Target, a thioredoxin-like fold domain-containing protein from Bacillota: MSEFASAFNLISAVAAEEAINTQEKVILFVGRPTCPYCQRFEPKLTTVVKANNLTVDYLHSEDFSQFENIQAFRDKYGIKTVPGLLVAENGQVRVVCDSSLSEEEILDFIG

Starting binder: QRHRYANILKSRRKRRLIFRILAALKKVPDPQAIDYSMLKALRVLKKNGFSKADIVLTGEFLAEILYQ

Co-folded model of the target and the binder:
């Protein structure tokens, strides 16, 4: 039983792109459980999500069955490192790749 | 023994490419970018005729070495 990213909605790269194009607001975590930086970031994001009743999608960066779609998605949005946090809102997309963000900084980024 | 990887490792041609890719990935200066570089490396496997199943197995093999 895996605890990593258990508060988030696992999503494919294709579905994430669809969500960005169709939904008012998308909050997406990109990461993998085998990354120490993701292991430090994920609990902070989870705390923020639960405290603010947010919905966050999760793209598993190590799912090699969809490697081309993940590559294309990350290329498009400039997600060169994990953990990555993407917010799409009002036709605009912003991304931060910084595991050292505090819970307050994460919430501020989410907006 | 890692027998689940036997098909990709017993082929001399496949093994040679896989370990060349591994060597290049070990030189990635930012450890937080290794998985992004891995995605690009898997495209090299596709260009060299690896089946999708072999690409997935190769990615898993490389991840076991690199993410430990």
């Amino acid at each position: 039983m895996s605890e990593f990213a258990s508060a988030f909605n696992l999503i494919s790269a294709v579905a994430a792109e669809e969500a960005i194009n169709t939904q008012e607001k998308v909050i997406l975590f990109v990461g993998r459980p085998t990354c120490p930086y993701c292991q430090r970031f994920e609990p902070k994001l989870t705390t923020v999500v639960k405290a603010n009743n947010l919905t966050v999608d999760y793209l598993h960066s190590e799912d090699f069955s969809q490697f081309e779609n993940i590559q294309a998605f990350r290329d498009k949005y400039g997600i060169k490192t994990v953990p990555g946090l993407l917010v799409a809102e009002n036709g605009q997309v912003r991304v931060v790749c910084d595991s050292s963000l505090s819970e307050e900084e994460i919430l501020d980024f989410i907006g | 023994q890692r027998h689940r990887y036997a098909n990709i490792l017993k082929s001399r041609r496949k093994r040679r490419l896989i370990f060349r890719i591994l060597a290049a990935l070990k030189k990635v200066p930012d450890p937080q970018a290794i998985d992004y570089s891995m995605l690009k490396a898997l495209r090299v496997l596709k260009k060299n005729g690896f089946s999708k199943a072999d690409i997935v197995l190769t990615g898993e093999f490389l991840a076991e070495i690199l993410y430990q």

The site comprised a helical stretch of the target carrying Phe67, Glu68, Ile70, Gln71, Arg74 and Asp75, and nearby segments around Arg32–Tyr37, Ser61–Ser65 and Ile79–Pro83. The binder approached it with its third and fourth helices and the loop preceding them. All structures and outcomes here were predicted by computation, and no affinity was measured.

## Variant 1: Q32D + D35E

Binder Gln32 packed on target Tyr37 and Thr81 and hydrogen-bonded to the Val82 backbone. Binder Asp35 formed salt bridges with target Arg32 and Arg74 and a hydrogen bond to Ser61. The predicted effect was negative, and no reliable pose emerged. Charging the glutamine or lengthening the aspartate may have upset this polar network.

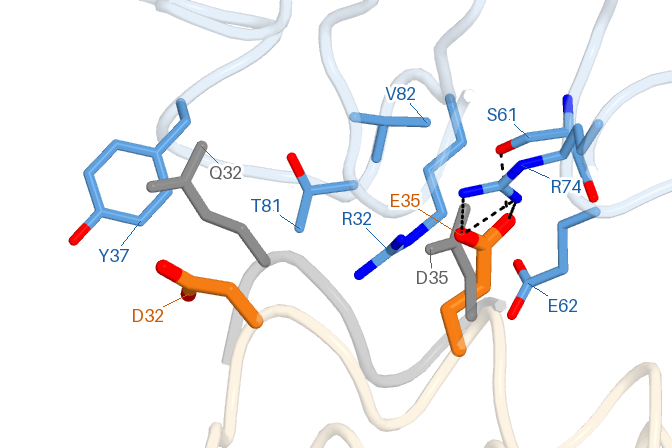
Q32D + D35E near target Arg32, Arg74 and Val82, with old side chains gray, new ones orange and target residues blue. Only one of the repeated predictions is pictured each time, with dashes for its possible hydrogen bonds; only those that persist from model to model count as bonds in the text.

## Variant 2: Y36S + R43A

Binder Tyr36 lay against target Arg74 and Lys80 and hydrogen-bonded to Asp75, while binder Arg43 only grazed Phe67 and Gln71. The variant underperformed in silico and could not be placed confidently. Losing the ring was a plausible cause, though untested on its own here.

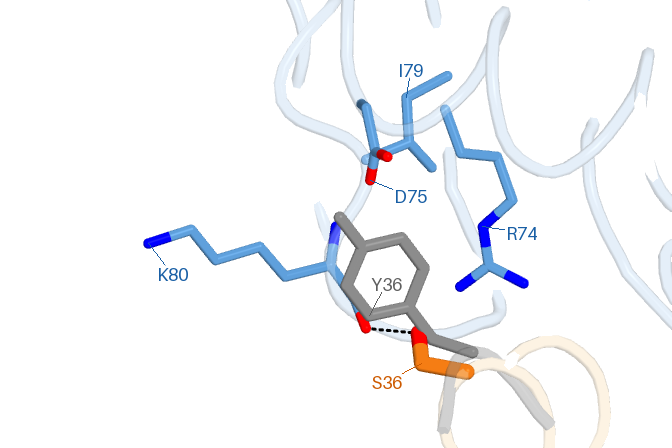
Y36S beside target Arg74, Asp75 and Lys80.

## Variant 3: L42A + K46R

Binder Leu42 packed on target Phe64 and Phe67, and binder Lys46 paired with Glu68. The modelled interface deteriorated sharply, leaving the binding mode uncertain. Alanine may have left the two rings poorly covered, but the arginine could also have contributed.

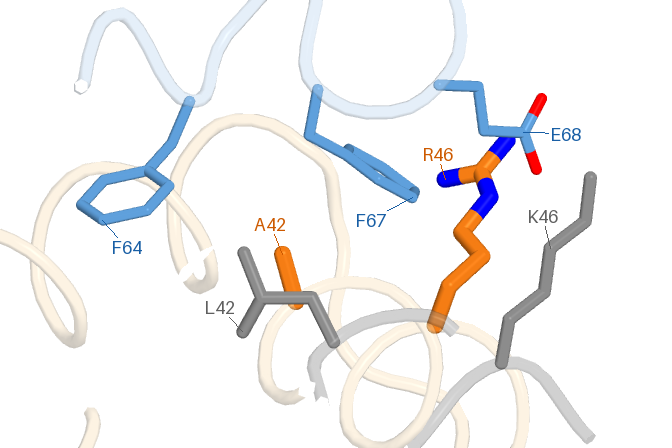
L42A + K46R with target Phe64, Phe67 and Glu68.

## Variant 4: Y67H

In the fourth helix, binder Tyr67 rested on target Arg32 and Glu62. Its replacement had a large positive predicted effect, and this variant became the parent sequence. His67 hydrogen-bonded to both residues and packed on Thr34 and Glu62. The smaller ring, able to donate and accept hydrogen bonds, probably suited these oppositely charged neighbors. Binder Asp35 also came close to target Glu62 despite their like charges.

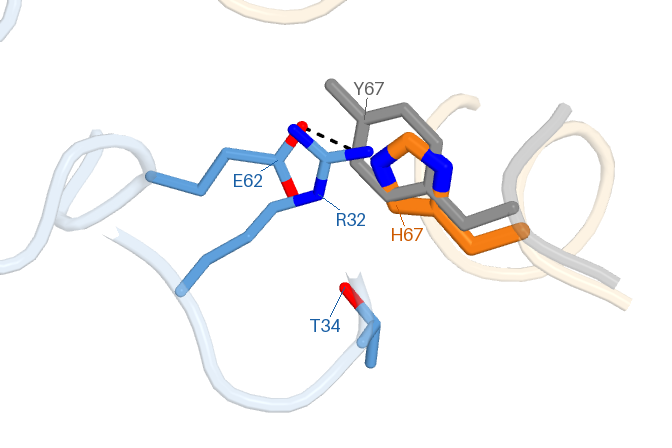
Y67H among target Arg32, Thr34 and Glu62.

## Variant 5: L39H

Binder Leu39 sat against target Phe67, Ile70 and Gln71. The mutation was expected to hurt binding. Histidine kept those contacts and added a hydrogen bond to the target's Ser61 backbone, which apparently did not repay the cost of placing a polar ring in largely nonpolar surroundings.

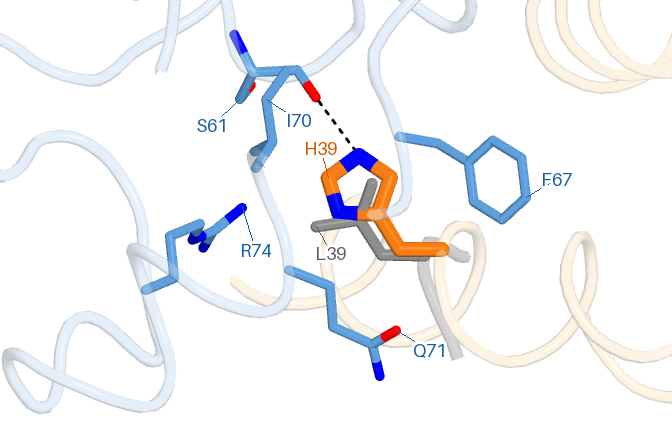
L39H near target Ser61, Phe67, Ile70 and Gln71.

## Variant 6: G59A + A63R

Binder Gly59 lay at the edge of target Phe64, and binder Ala63 packed on it. This pair fell far below the parent sequence in silico. Ala59 now touched Phe64, while Arg63 traded that ring for a salt bridge with Glu62. Binder Asp35 lost its packing on target Arg32 and Glu62, suggesting that added bulk at either position disturbed the fit.

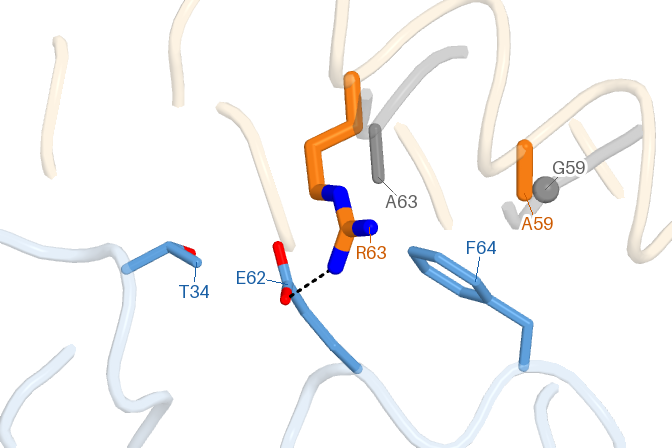
G59A + A63R beside target Glu62 and Phe64.

## Variant 7: Y36R

Binder Tyr36, packed on target Arg74 and Lys80 and bonded to Asp75, was changed alone. The predicted effect was strongly negative. Arginine formed a salt bridge with Asp75 and still touched Lys80, but left Arg74, and binder Gln32 lost its backbone-to-backbone bond with Val82. A flexible cation was probably a poor substitute for a flat ring between two positive residues.

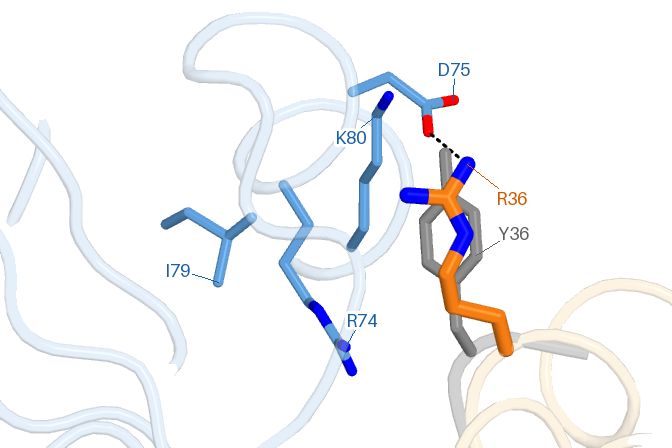
Y36R with target Arg74, Asp75 and Lys80.

## Variant 8: G59V

Binder Gly59, in marginal contact with target Phe64, became valine. The modelled interface deteriorated badly, and no dependable pose remained. A branched side chain may not have fitted so near the ring, consistent with the loss in the variant containing G59A.

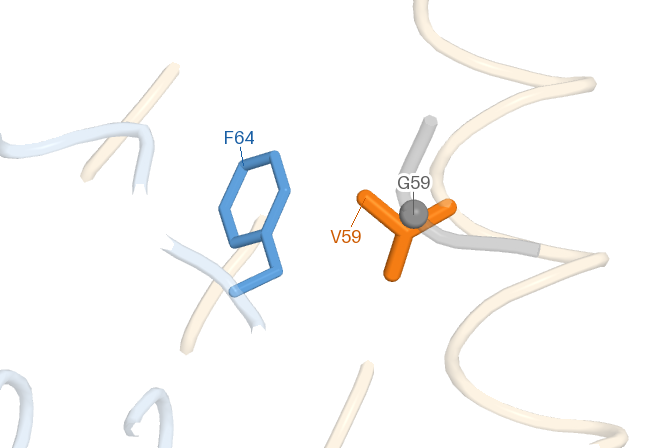
G59V next to target Phe64.

## Variant 9: R43I

In the current parent sequence, binder Arg43 packed on target Phe67 and formed a salt bridge with Glu68. The predicted effect was essentially neutral, and the mutation was not kept. Isoleucine packed on both residues, so nonpolar contact may have compensated for the lost charge pair.

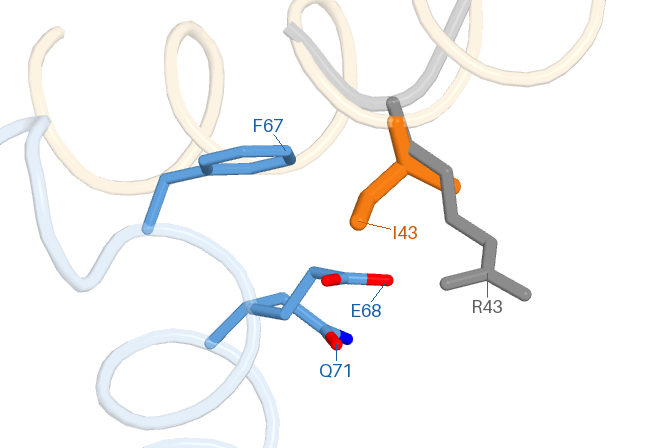
R43I near target Phe67, Glu68 and Gln71.

## Variant 10: D30Q + E60R

Binder Asp30 and Glu60 only brushed target Thr81 and Phe64, respectively. Together the mutations were expected to weaken binding. Both new residues stayed peripheral. Binder Pro31 gained contacts with target Arg32 and Pro36, but binder Gln32 lost one hydrogen bond to the Val82 backbone, which may have mattered more.

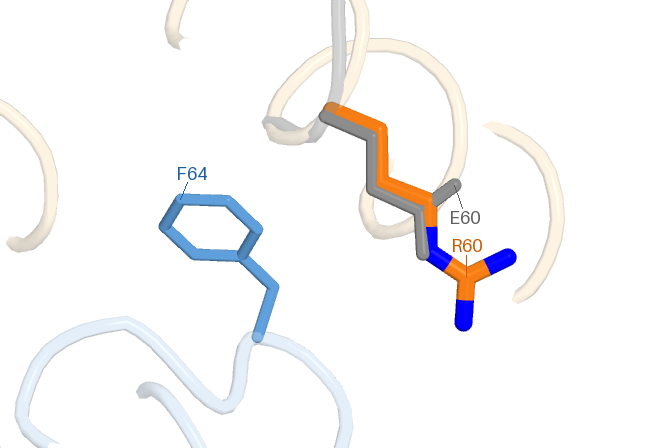
E60R beside target Phe64.

## Variant 11: Q32F

Binder Gln32 combined packing on target Tyr37 and Thr81 with two kinds of hydrogen bond to Val82, through its side chain and its backbone. The variant underperformed by a wide margin in silico. Phenylalanine preserved the packing but lost both bonds, which suggested that the amide helped anchor this loop.

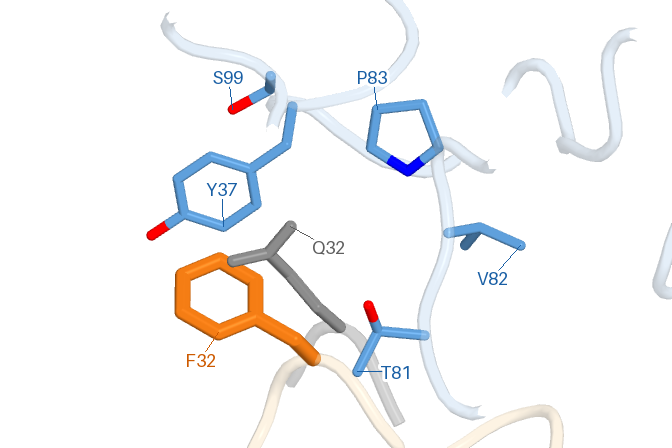
Q32F among target Tyr37, Thr81 and Val82.

## Variant 12: I34H + A63D

Binder Ile34 had no stable target contact, while binder Ala63 touched Phe64. The modelled interface became much worse. His34 made no stable contact either, and Asp63 kept Phe64 but placed a negative charge near Glu62. Binder His67 lost its bond to Glu62 and its packing on Thr34. Repulsion was a likely reason, although I34H was not tested separately.

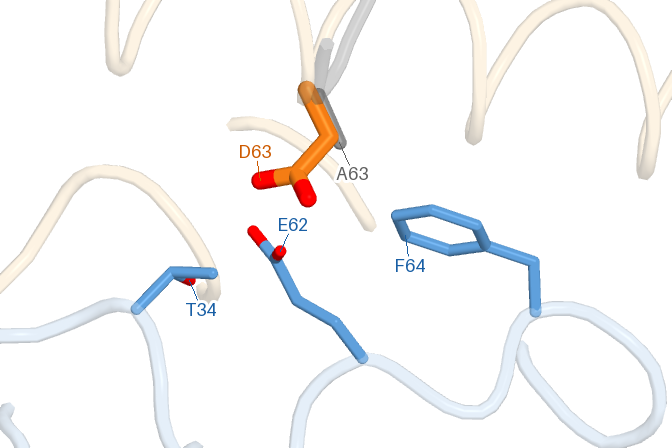
A63D near target Thr34, Glu62 and Phe64.

## Variant 13: M38I + D54E

Binder Met38 packed on target Phe64, and binder Asp54 had no lasting contact. The modelled interface improved, and both mutations entered the parent sequence. Ile38 stayed on Phe64, joined by binder Leu39, while Glu54 remained outside the interface. Binder Pro31 gained a backbone hydrogen bond to target Arg32 and packing on Tyr37. The more compact isoleucine may have allowed closer seating, but neither mutation could be credited alone.

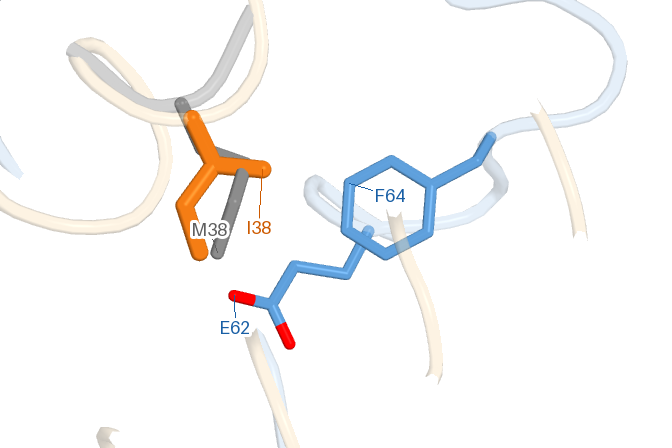
M38I with target Glu62 and Phe64.

## Variant 14: K46R + H67F

Binder Lys46 packed on and paired with target Glu68, while binder His67 hydrogen-bonded to Arg32 and Glu62. The combination was expected to hurt considerably. Arg46 retained the salt bridge, whereas the new phenylalanine packed on Arg32 and Glu62 without bonding to them, much as the original tyrosine had. Those missing bonds were the likelier cause, though K46R was never isolated.

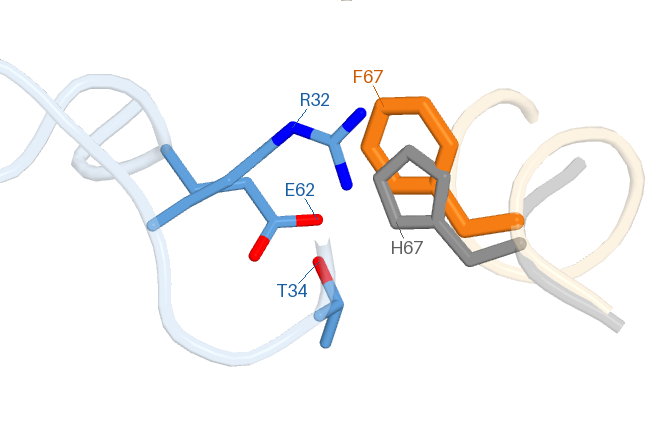
H67F among target Arg32, Thr34 and Glu62.

## Variant 15: S37F + L45V

Neither Ser37 nor Leu45, both in the binder's third helix, touched the target consistently. The variant outperformed the parent sequence in silico and replaced it. The new residues also stayed out of the interface, so direct contacts did not explain the gain. The helix may have shifted: binder Tyr36 gained packing on target Asp75, Arg43 a hydrogen bond to Gln71, and Lys46 packing on Phe67, while Lys52 left Ser65.

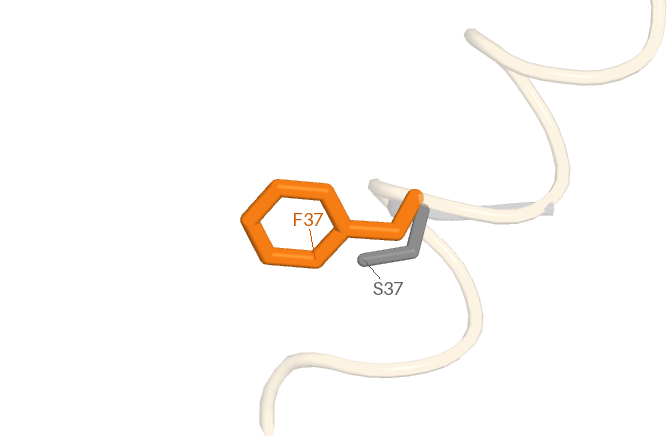
S37F, with no target residue close enough to be drawn.

## Variant 16: Y36Q

Binder Tyr36 now packed on target Arg74, Asp75 and Lys80, still hydrogen-bonding to Asp75. The predicted effect was large and negative. Glutamine retained only Arg74, and binder Pro31 and Asp35 lost packing on Tyr37 and Val82, respectively. Like serine and arginine, it probably could not replace a broad ring tipped with a hydroxyl.

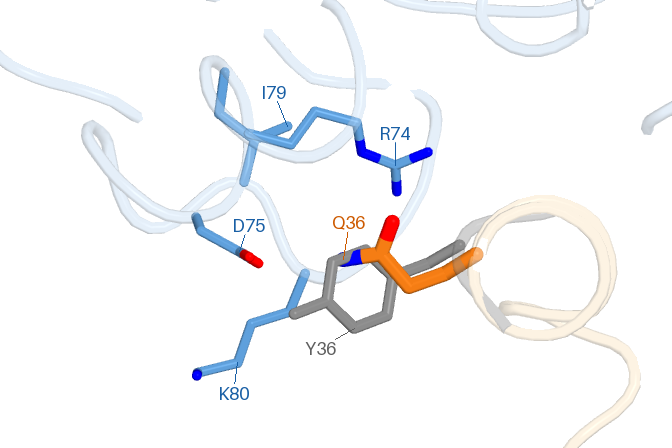
Y36Q beside target Arg74, Asp75 and Lys80.

## The best design and the target's preferences

The best design carried S37F + M38I + L45V + D54E + Y67H and far outperformed the start in silico, with a confidently predicted interface.

Final binder: QRHRYANILKSRRKRRLIFRILAALKKVPDPQAIDYFILKALRVVKKNGFSKAEIVLTGEFLAEILHQ

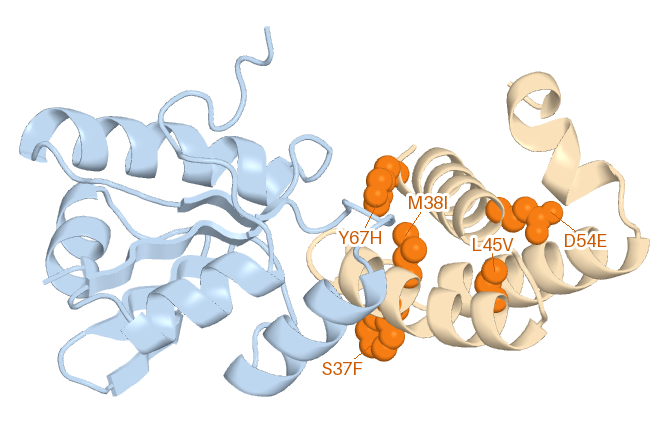
The final complex, with the target pale blue, the binder pale orange and side chains differing from the start as orange spheres.

The predictions favored a nonpolar core, with binder Ile38, Leu39, Leu42 and Ile55 covering target Phe64 and Phe67, and small residues at binder positions 59 and 63 beside Phe64. Around it, they favored specific polar partners: Gln32 for the target's Val82 backbone, Asp35 for Arg32, Ser61 and Arg74, Tyr36 for Arg74, Asp75 and Lys80, and His67 for Arg32 and Glu62. Binder Lys46 paired with Glu68, while position 43 accepted arginine or isoleucine. The support for Asp35, Leu42, Lys46 and Ala63 came from contacts and paired mutations only.

The predictions argued against removing the ring at binder position 36, losing the hydrogen bonds at 32 or 67, putting histidine at 39, and adding bulk at 59 or charge at 63. A new salt bridge or hydrogen bond did not appear to compensate for a poorer fit.